# Mutating a nanobody against a bacterial GntR-type helix-turn-helix protein

The target, a bacterial HTH gntR-type domain-containing protein: MKFKESKSIYLQIADRICDEILQGQYPEEERIPSVREYAGTVEVNANTVVRTYDYLQGLEIIYNKRGIGYFVSTGAKERIITLRKDTFLHEDLPEFFRQLKTLEISMDEIDKMYKKYLEQQ

The starting nanobody: QVQLVESGGGLVRPGGSLRLSCAASGSTSGINVMGWYRQAPGKQRELVARIFRDGLTRYADSVKGRFTISRDNAKNAVYLQMNSLKPEDTAVYYCNAIKVGSDPGTYWGQGTQVTVSS

Computed backbone of the complex, before any changes:
């Protein structure tokens, strides 16, 4: 019996908000939508957005001003990049190497493929 | 499935010190943020201090200069050294951990009582 892991909905929303911050839709120190507004936009339960916002607050990507709303933290863009780099290096890269070893793909092949990718930019 | 176990709470006189410890067990890969929150009777839970995997720290204004957070990444443990304790520091102190990456989540300990009293 096989199971496919799926990313939880609140994490998918967290990633989306991080992308919106990186793309400049929500500048640092500016207000982001309320829990209710964002839940309506992405068509999810408000409790899911509460969980998302709590998670992002714990990472200091956003912060709350009581009675006013939620705001993008100063340095949030750099923090998002740092957290994503940390995850990539500690989780994705080791799994990638394991697959390369299993499939007998050399790093020379990967280097050539990456150089070709860069040429197409 | 991270379990957080706090220790080190207790009764201490004003001006005294305590050291809180919290150990994480279970699937601890991906824990990036660890920290301490506290809740006094009749008050909202508040951040006391947090520490990131890279060593960056944050403190509540009310504890700056008196409390020091530290962590041991190899042991998945976080510590709070509390000096110059005041009656206002009386609260239940909760350990917190935030996992990032492929299995994200926010986890809380059961709390440890700190009482600062004559």
């Amino acid at each position: 019996m096989k199971f496919k892991e799926s990313k939880s909905i609140y994490l998918q929303i967290a990633d989306r908000i991080c992308d919106e911050i990186l793309q400049g839709q929500y500048p640092e120190e500016e207000r982001i939508p309320s829990v209710r507004e964002y839940a309506g936009t992405v068509e999810v339960n408000a409790n899911t957005v509460v969980r998302t916002y709590d998670y992002l607050q714990g990472l200091e990507i956003i912060y709350n001003k009581r009675g006013i709303g939620y705001f993008v933290s100063t340095g949030a863009k750099e923090r998002i990049i740092t957290l994503r780099k940390d995850t990539f290096l500690h989780e994705d890269l080791p799994e990638f190497f394991r697959q390369l070893k299993t499939l007998e793909i050399s790093m020379d092949e990967i280097d050539k493929m990456y150089k070709k990718y860069l040429e197409q930019q | 499935q991270v379990q957080l176990v706090e220790s080190g709470g207790g009764l201490v006189r004003p001006g005294g010190s305590l050291r809180l410890s919290c150990a994480a067990s279970g699937s601890t890969s991906g824990i990036n943020v660890m920290g301490w929150y506290r809740q006094a009777p009749g008050k909202q839970r508040e951040l006391v201090a947090r520490i990131f995997r890279d060593g960056l720290t944050r403190y509540a204004d009310s504890v700056k200069g008196r409390f020091t957070i530290s962590r041991d990444n190899a042991k998945n443990a976080v510590y709070l050294q509390m000096n110059s304790l005041k009656p206002e520091d009386t609260a239940v102190y909760y350990c917190n951990a935030i996992k990032v990456g492929s299995d994200p989540g926010t986890y809380w300990g059961q709390g440890t009582q700190v009482t600062v009293s004559s």

Numbering runs sequentially along each chain, not by an antibody scheme. All structures and binding effects here are computed, and none has been measured.

The site is mostly helical, taking in target L11, Y55, G58, L59, R79, L83, D86 and E91, plus E60 in a loop. In CDR1, binder N32 rests on target L83 and hydrogen-bonds to D86. In CDR2, binder R50 and R58 form salt bridges with target E60, binder R53 pairs with target D86, and binder F52 lies against target L59, E60 and R79. CDR3 lays I98, V100 and P104 across the target's Y55, G58, L59 and L11.

Each step mutates the incumbent, the best design so far, and is compared with it.

## Step 1: S102R

S102R leaves predicted binding unchanged. This CDR3 position keeps its backbone hydrogen bond to target E91, while a side-chain bond to E91 gives way to a salt bridge with target D92. The exchange appears to be even, and the starting design remains the incumbent.

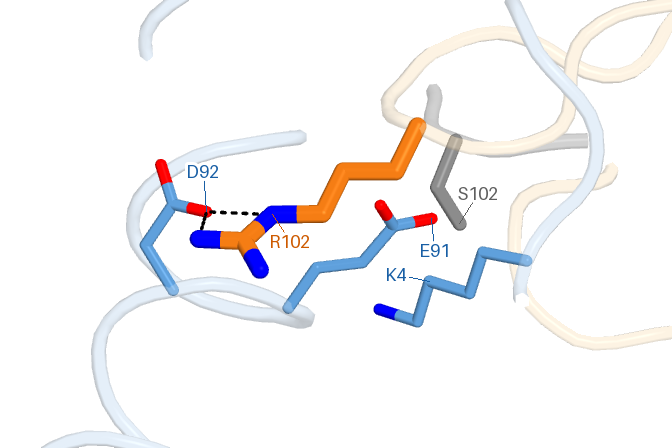
S102R beside target K4, E91 and D92, with the old side chain gray, the new one orange and target residues blue. In every panel, a dashed line is a polar contact in that particular model; the text goes by what most predictions agree on, which may be fewer bonds.

## Step 2: G30Y + R50S + I98N

G30Y + R50S + I98N is predicted to bind far worse. Binder Y30 reaches target H90, but S50 offers target E60 only a hydrogen bond in place of a salt bridge. Binder N98 bonds to the target's G58 backbone and loses Y55, and binder R53 lets go of target D86. Lost charge pairing and hydrophobic cover could both contribute. The set is dropped.

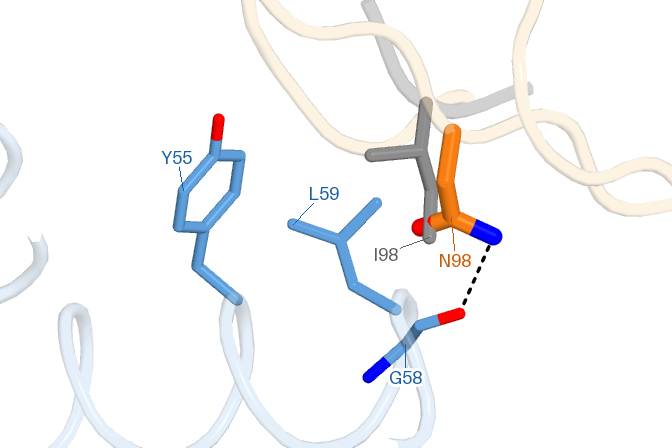
I98N with target Y55, G58 and L59.

## Step 3: V33T

With V33T, the modelled interaction gets much weaker. Either CDR1 side chain only grazes target G58 and L59, so direct contacts explain little. Nearby, binder N32 loses its hydrogen bond to target D86 and binder R53 its packing there. Valine may help position the loops in a way the similarly shaped but polar threonine cannot. V33 stays.

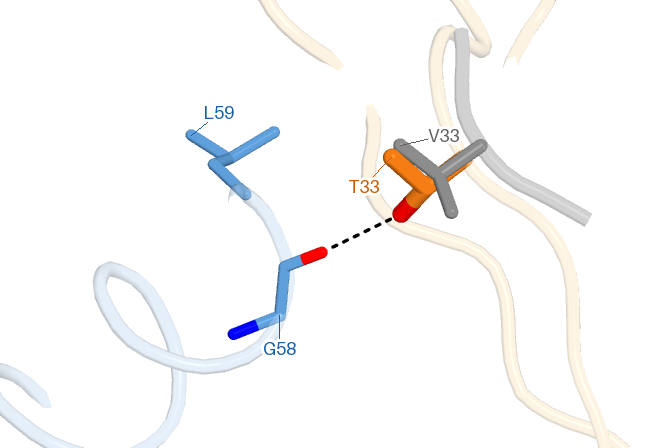
V33T next to target G58 and L59.

## Step 4: G101H

G101H makes no appreciable difference to predicted affinity. Glycine hardly meets the target, whereas histidine fits against its D86, T87, H90 and E91, and the binder's V100 backbone bonds to T87. Binder N32 and S102 lose hydrogen bonds, however, which may cancel the gain. The incumbent stands.

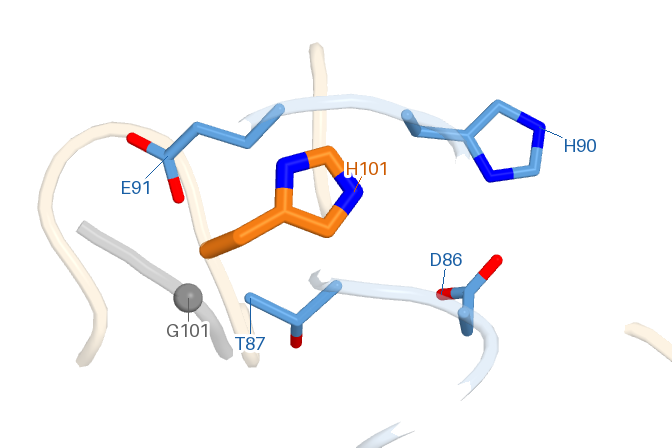
G101H among target D86, T87, H90 and E91.

## Step 5: R50L + R53K

R50L + R53K is expected to reduce affinity sharply. Binder K53 preserves the salt bridge to target D86, but L50 makes no stable contact where arginine engaged target G58 and E60. Losing that charge pair is a plausible cause, though binder N32 and S102 also lose hydrogen bonds. Neither mutation is kept.

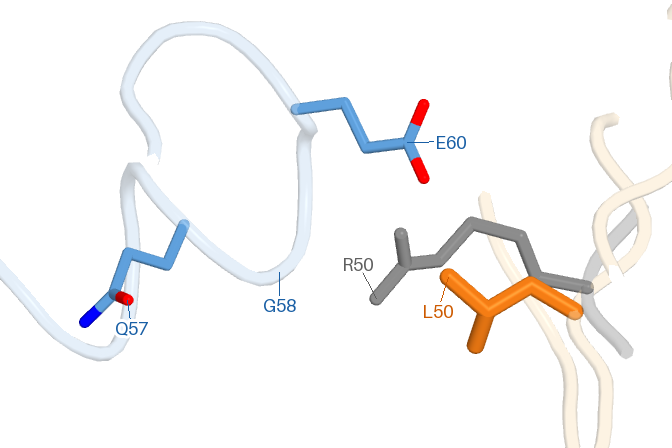
R50L with target Q57, G58 and E60.

## Step 6: L56F

L56F outperforms the incumbent in silico. Both CDR2 side chains merely brush target R79, so no new contact accounts for the gain. Binder R58 no longer sits close to the like-charged R79, which may ease repulsion, while binder P104 leaves target Y55. F56 is carried forward.

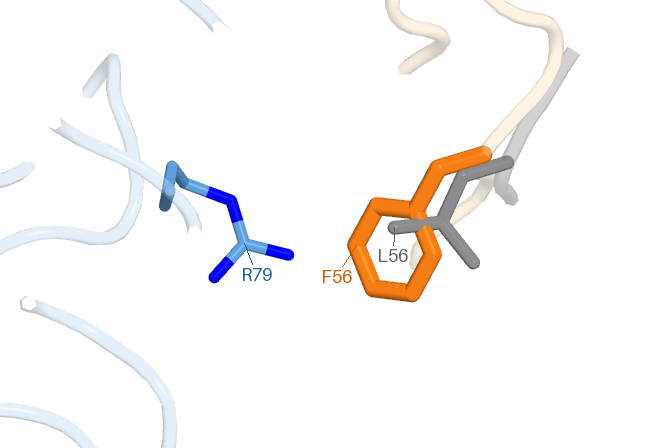
L56F near target R79.

## Step 7: V33Y + K99R + V100L

For V33Y + K99R + V100L, predicted binding is greatly reduced. The incumbent has a backbone bond from binder K99 to target Y55, and binder V100 against target L59. The mutant cannot be placed reliably, so its contacts are unknown. Crowding by larger side chains is only a guess, and the set is discarded.

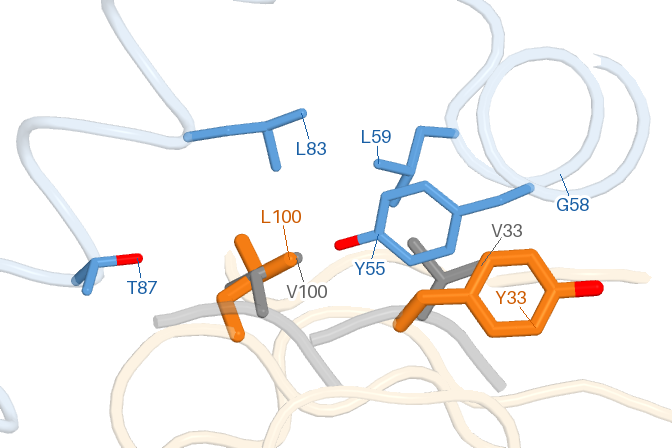
V100L and V33Y with target Y55, G58, L59, L83 and T87.

## Step 8: R53T + V100I + T106H

R53T + V100I + T106H underperforms in silico. Binder I100 adds target L83 to its L59 contact, and binder H106 hydrogen-bonds to target D54. Against that, T53 gives up arginine's salt bridge to target D86 and hydrogen bond to H90, and binder K99 loses its backbone bond to target Y55. These losses may outweigh the additions, and the incumbent holds.

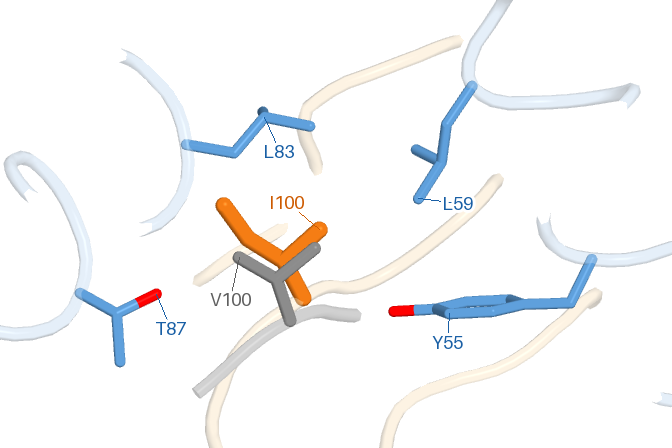
V100I with target Y55, L59, L83 and T87.

## Step 9: V100M + P104G

V100M + P104G is predicted to bind better. Long, flexible methionine spans the target's hydrophobic L59 and L83, where valine reached only L59. Glycine surrenders proline's packing on target K7 and L11 but may let CDR3 settle differently.

Binder N32 switches its hydrogen bond from target D86 to the L83 backbone. Binder K99 gains a salt bridge to target E91, while binder R53 loses its bridge to D86 and S102 its side-chain bond to E91. The credit cannot be divided, and both mutations join the incumbent.

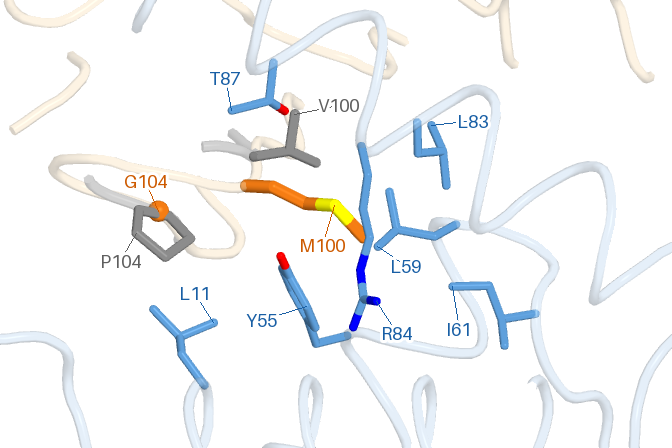
V100M and P104G with target L11, Y55, L59, L83 and T87.

## Step 10: F56S + M100V

F56S + M100V weakens the modelled interaction. Serine loses phenylalanine's light touch on target E60 and R79, and valine withdraws from target L83, as do binder F52 and the N32 hydrogen bond. The returning salt bridge from binder R53 to target D86 apparently does not compensate. F56 and M100 stay.

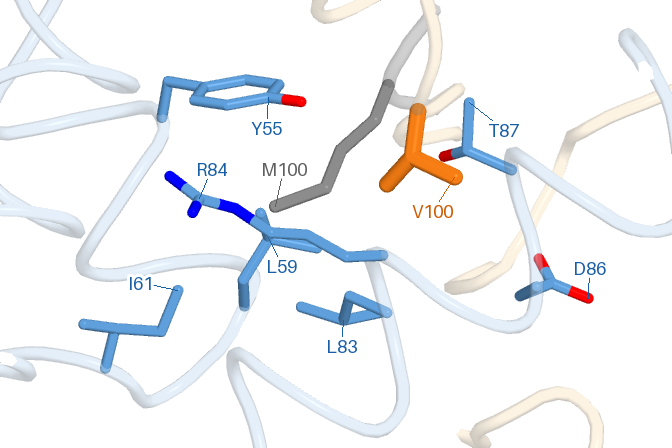
M100V with target L59, L83 and their neighbours.

## Step 11: N32Q + M100V

Predicted binding is reduced by N32Q + M100V. Binder Q32 still rests on target L83 but bonds to D86 instead of the L83 backbone. Valine again falls short of L83, and binder K99 loses its bridge to target E91. Two setbacks sharing M100V suggest that methionine matters, though neither isolates it. The pair is dropped.

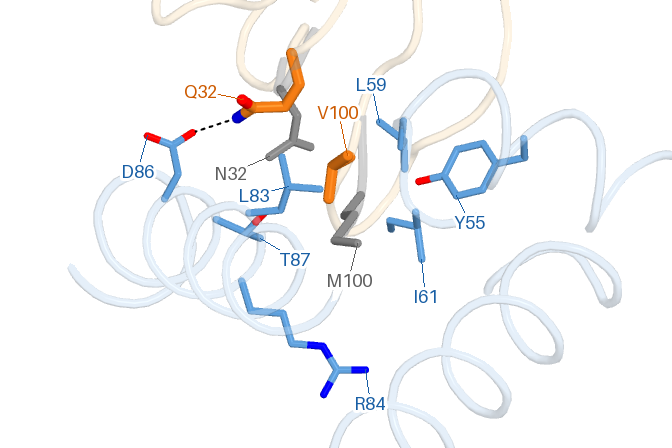
M100V and N32Q with target L59, L83, D86 and T87.

## Step 12: T106M

After T106M, the design is predicted to bind about as well as before. Threonine skims target Y10 and Y55, while methionine lies against target D54 and Y55, and binder R53 loses its packing on target D86. Extra contact at this end of CDR3 seems to buy little, so T106 remains.

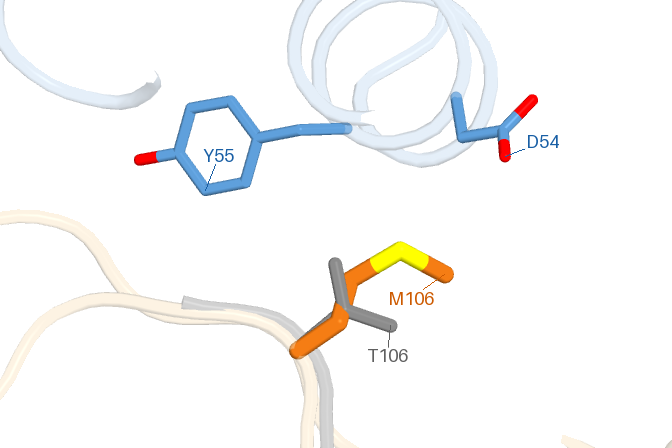
T106M beside target D54 and Y55.

## Step 13: G30N

G30N has no clear effect on expected affinity. Where glycine just reaches target H90, asparagine contacts D86, H90 and E91 and hydrogen-bonds to T87. Its CDR1 neighbour N32 loses the bond to the target's L83 backbone, perhaps offsetting this. The mutation is not adopted.

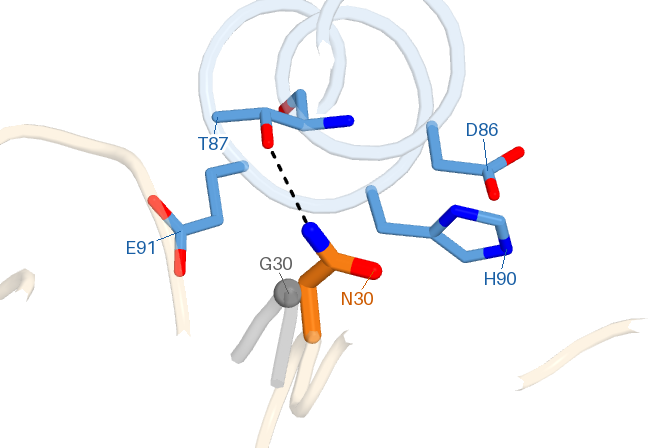
G30N among target D86, T87, H90 and E91.

## Step 14: S27E + V33F + F52G

S27E + V33F + F52G underperforms by a wide margin in silico. Binder position 27 has no lasting target contact either way. Glycine removes binder F52's packing on target L59, E60, R79 and L83, and F33 takes over all but L83. Binder N32 and R50 lose their bonds to the target backbone, suggesting that the relocated ring disturbs the fit. The incumbent is retained.

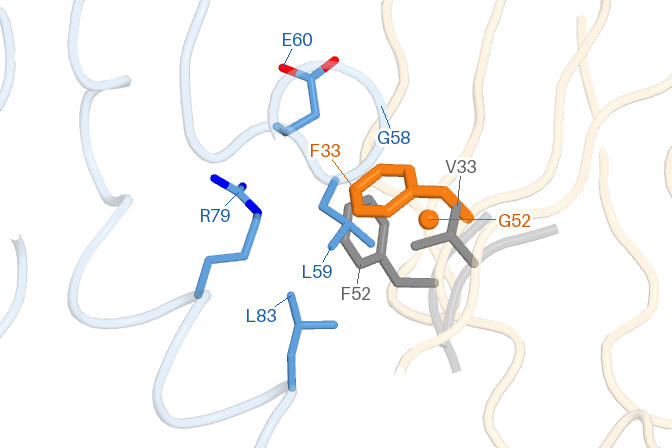
V33F and F52G with target G58, L59, E60, R79 and L83.

## Step 15: R50K

With R50K, predicted binding is essentially unchanged. Lysine keeps both the salt bridge to target E60 and the hydrogen bond to the G58 backbone, shedding only the packing on G58. A long, positive side chain appears to be enough here. R50 stays, as the swap brings no gain.

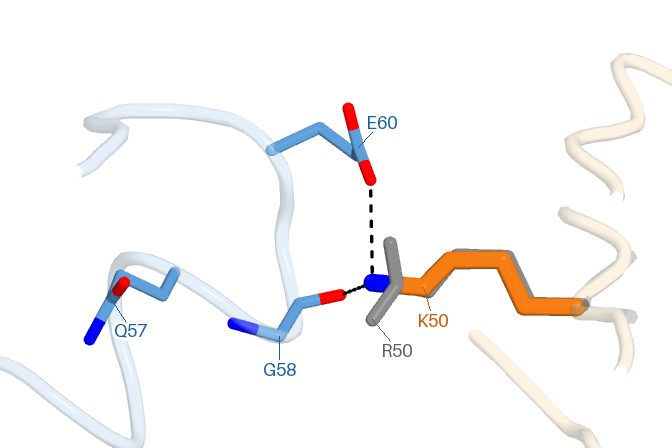
R50K with target Q57, G58 and E60.

## Step 16: R50L + R53Y

R50L + R53Y is expected to reduce affinity. Leucine touches target E60 but can neither pair with its charge nor bond to the G58 backbone. Binder Y53 hydrogen-bonds to target H90 and leaves D86. Removing two positive charges from beside acidic residues probably hurts, and both arginines are kept.

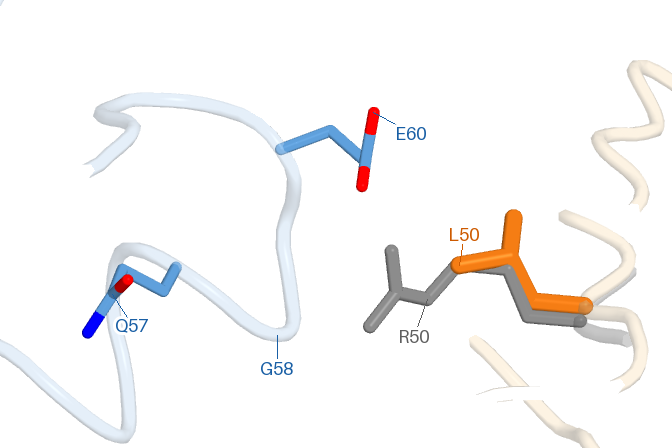
R50L near target Q57, G58 and E60.

## Step 17: S29E + R50Y

The modelled interaction gets far weaker with S29E + R50Y. Binder Y50 hydrogen-bonds to target E60, but the salt bridge and G58 backbone bond are gone. Binder E29, like serine, only skirts target H90 and E91, though it brings negative charge toward the latter. Either change could be costly, and neither is retained.

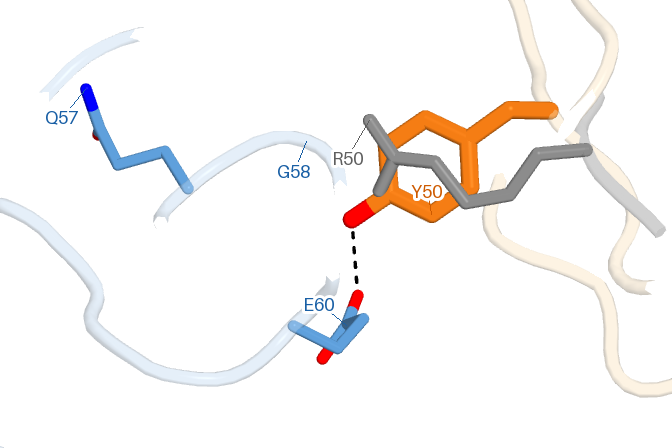
R50Y with target Q57, G58 and E60.

## Step 18: N32E + F52L + S102R

N32E + F52L + S102R is expected to enhance affinity. Binder E32 trades the bond to the target's L83 backbone for packing on both L59 and L83, presumably through its aliphatic stem. The smaller L52 keeps only target E60, which binder F56 now also contacts. Binder R102 retains the backbone bond to target E91 and adds packing there, despite lying near the like-charged target K4. The binder's T106 backbone gains a bond to target Y10, while binder R50 loses its bond to G58.

S102R alone was neutral on the starting design, but no single mutation can be credited here. All three are carried forward.

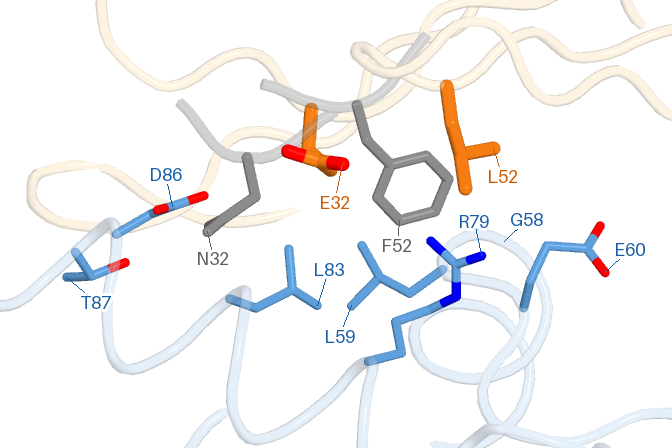
F52L and N32E with target L59, E60, R79, L83 and their neighbours.

## The resulting design

The best design overall carries N32E + F52L + L56F + V100M + S102R + P104G: QVQLVESGGGLVRPGGSLRLSCAASGSTSGIEVMGWYRQAPGKQRELVARILRDGFTRYADSVKGRFTISRDNAKNAVYLQMNSLKPEDTAVYYCNAIKMGRDGGTYWGQGTQVTVSS

It is predicted to bind far better than the start, with a confidently modelled interface.

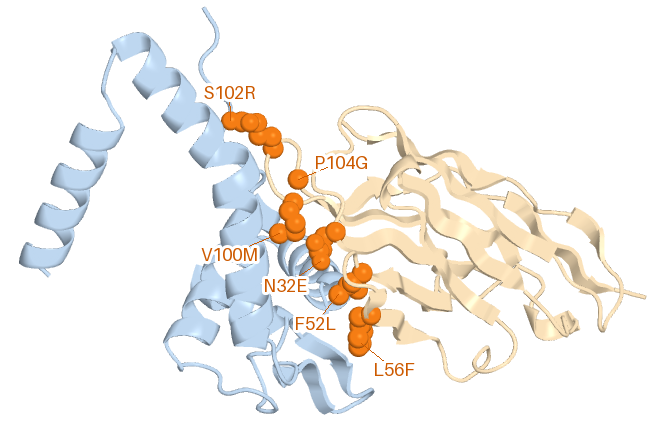
The whole final complex, with the target pale blue, the binder pale orange and side chains that differ from the start as orange spheres.

## What this target wants

The predictions favor positive charge facing the target's acidic residues. Binder R50 and R58 pair with target E60, and binder R53 with target D86. Lysine serves equally at 50, whereas every design with an uncharged residue there fares worse, always alongside other mutations.

They also favor nonpolar cover over target Y55, G58, L59 and L83, supplied by binder I98, a long side chain such as M100, and probably the stem of E32. Binder position 33 does best as a small, hydrophobic valine, and phenylalanine beats leucine at 56. Leucine at 52 and glycine at 104 work in the combinations tried, and the backbone at 102 holds target E91.

The changes to avoid are a polar or aromatic residue at 33, loss of charge at 50 and, less certainly, loss of charge at 53, a polar residue at 98, glycine at 52 or shortening M100. Added contacts at binder positions 30, 101 and 106 bring no predicted gain on their own.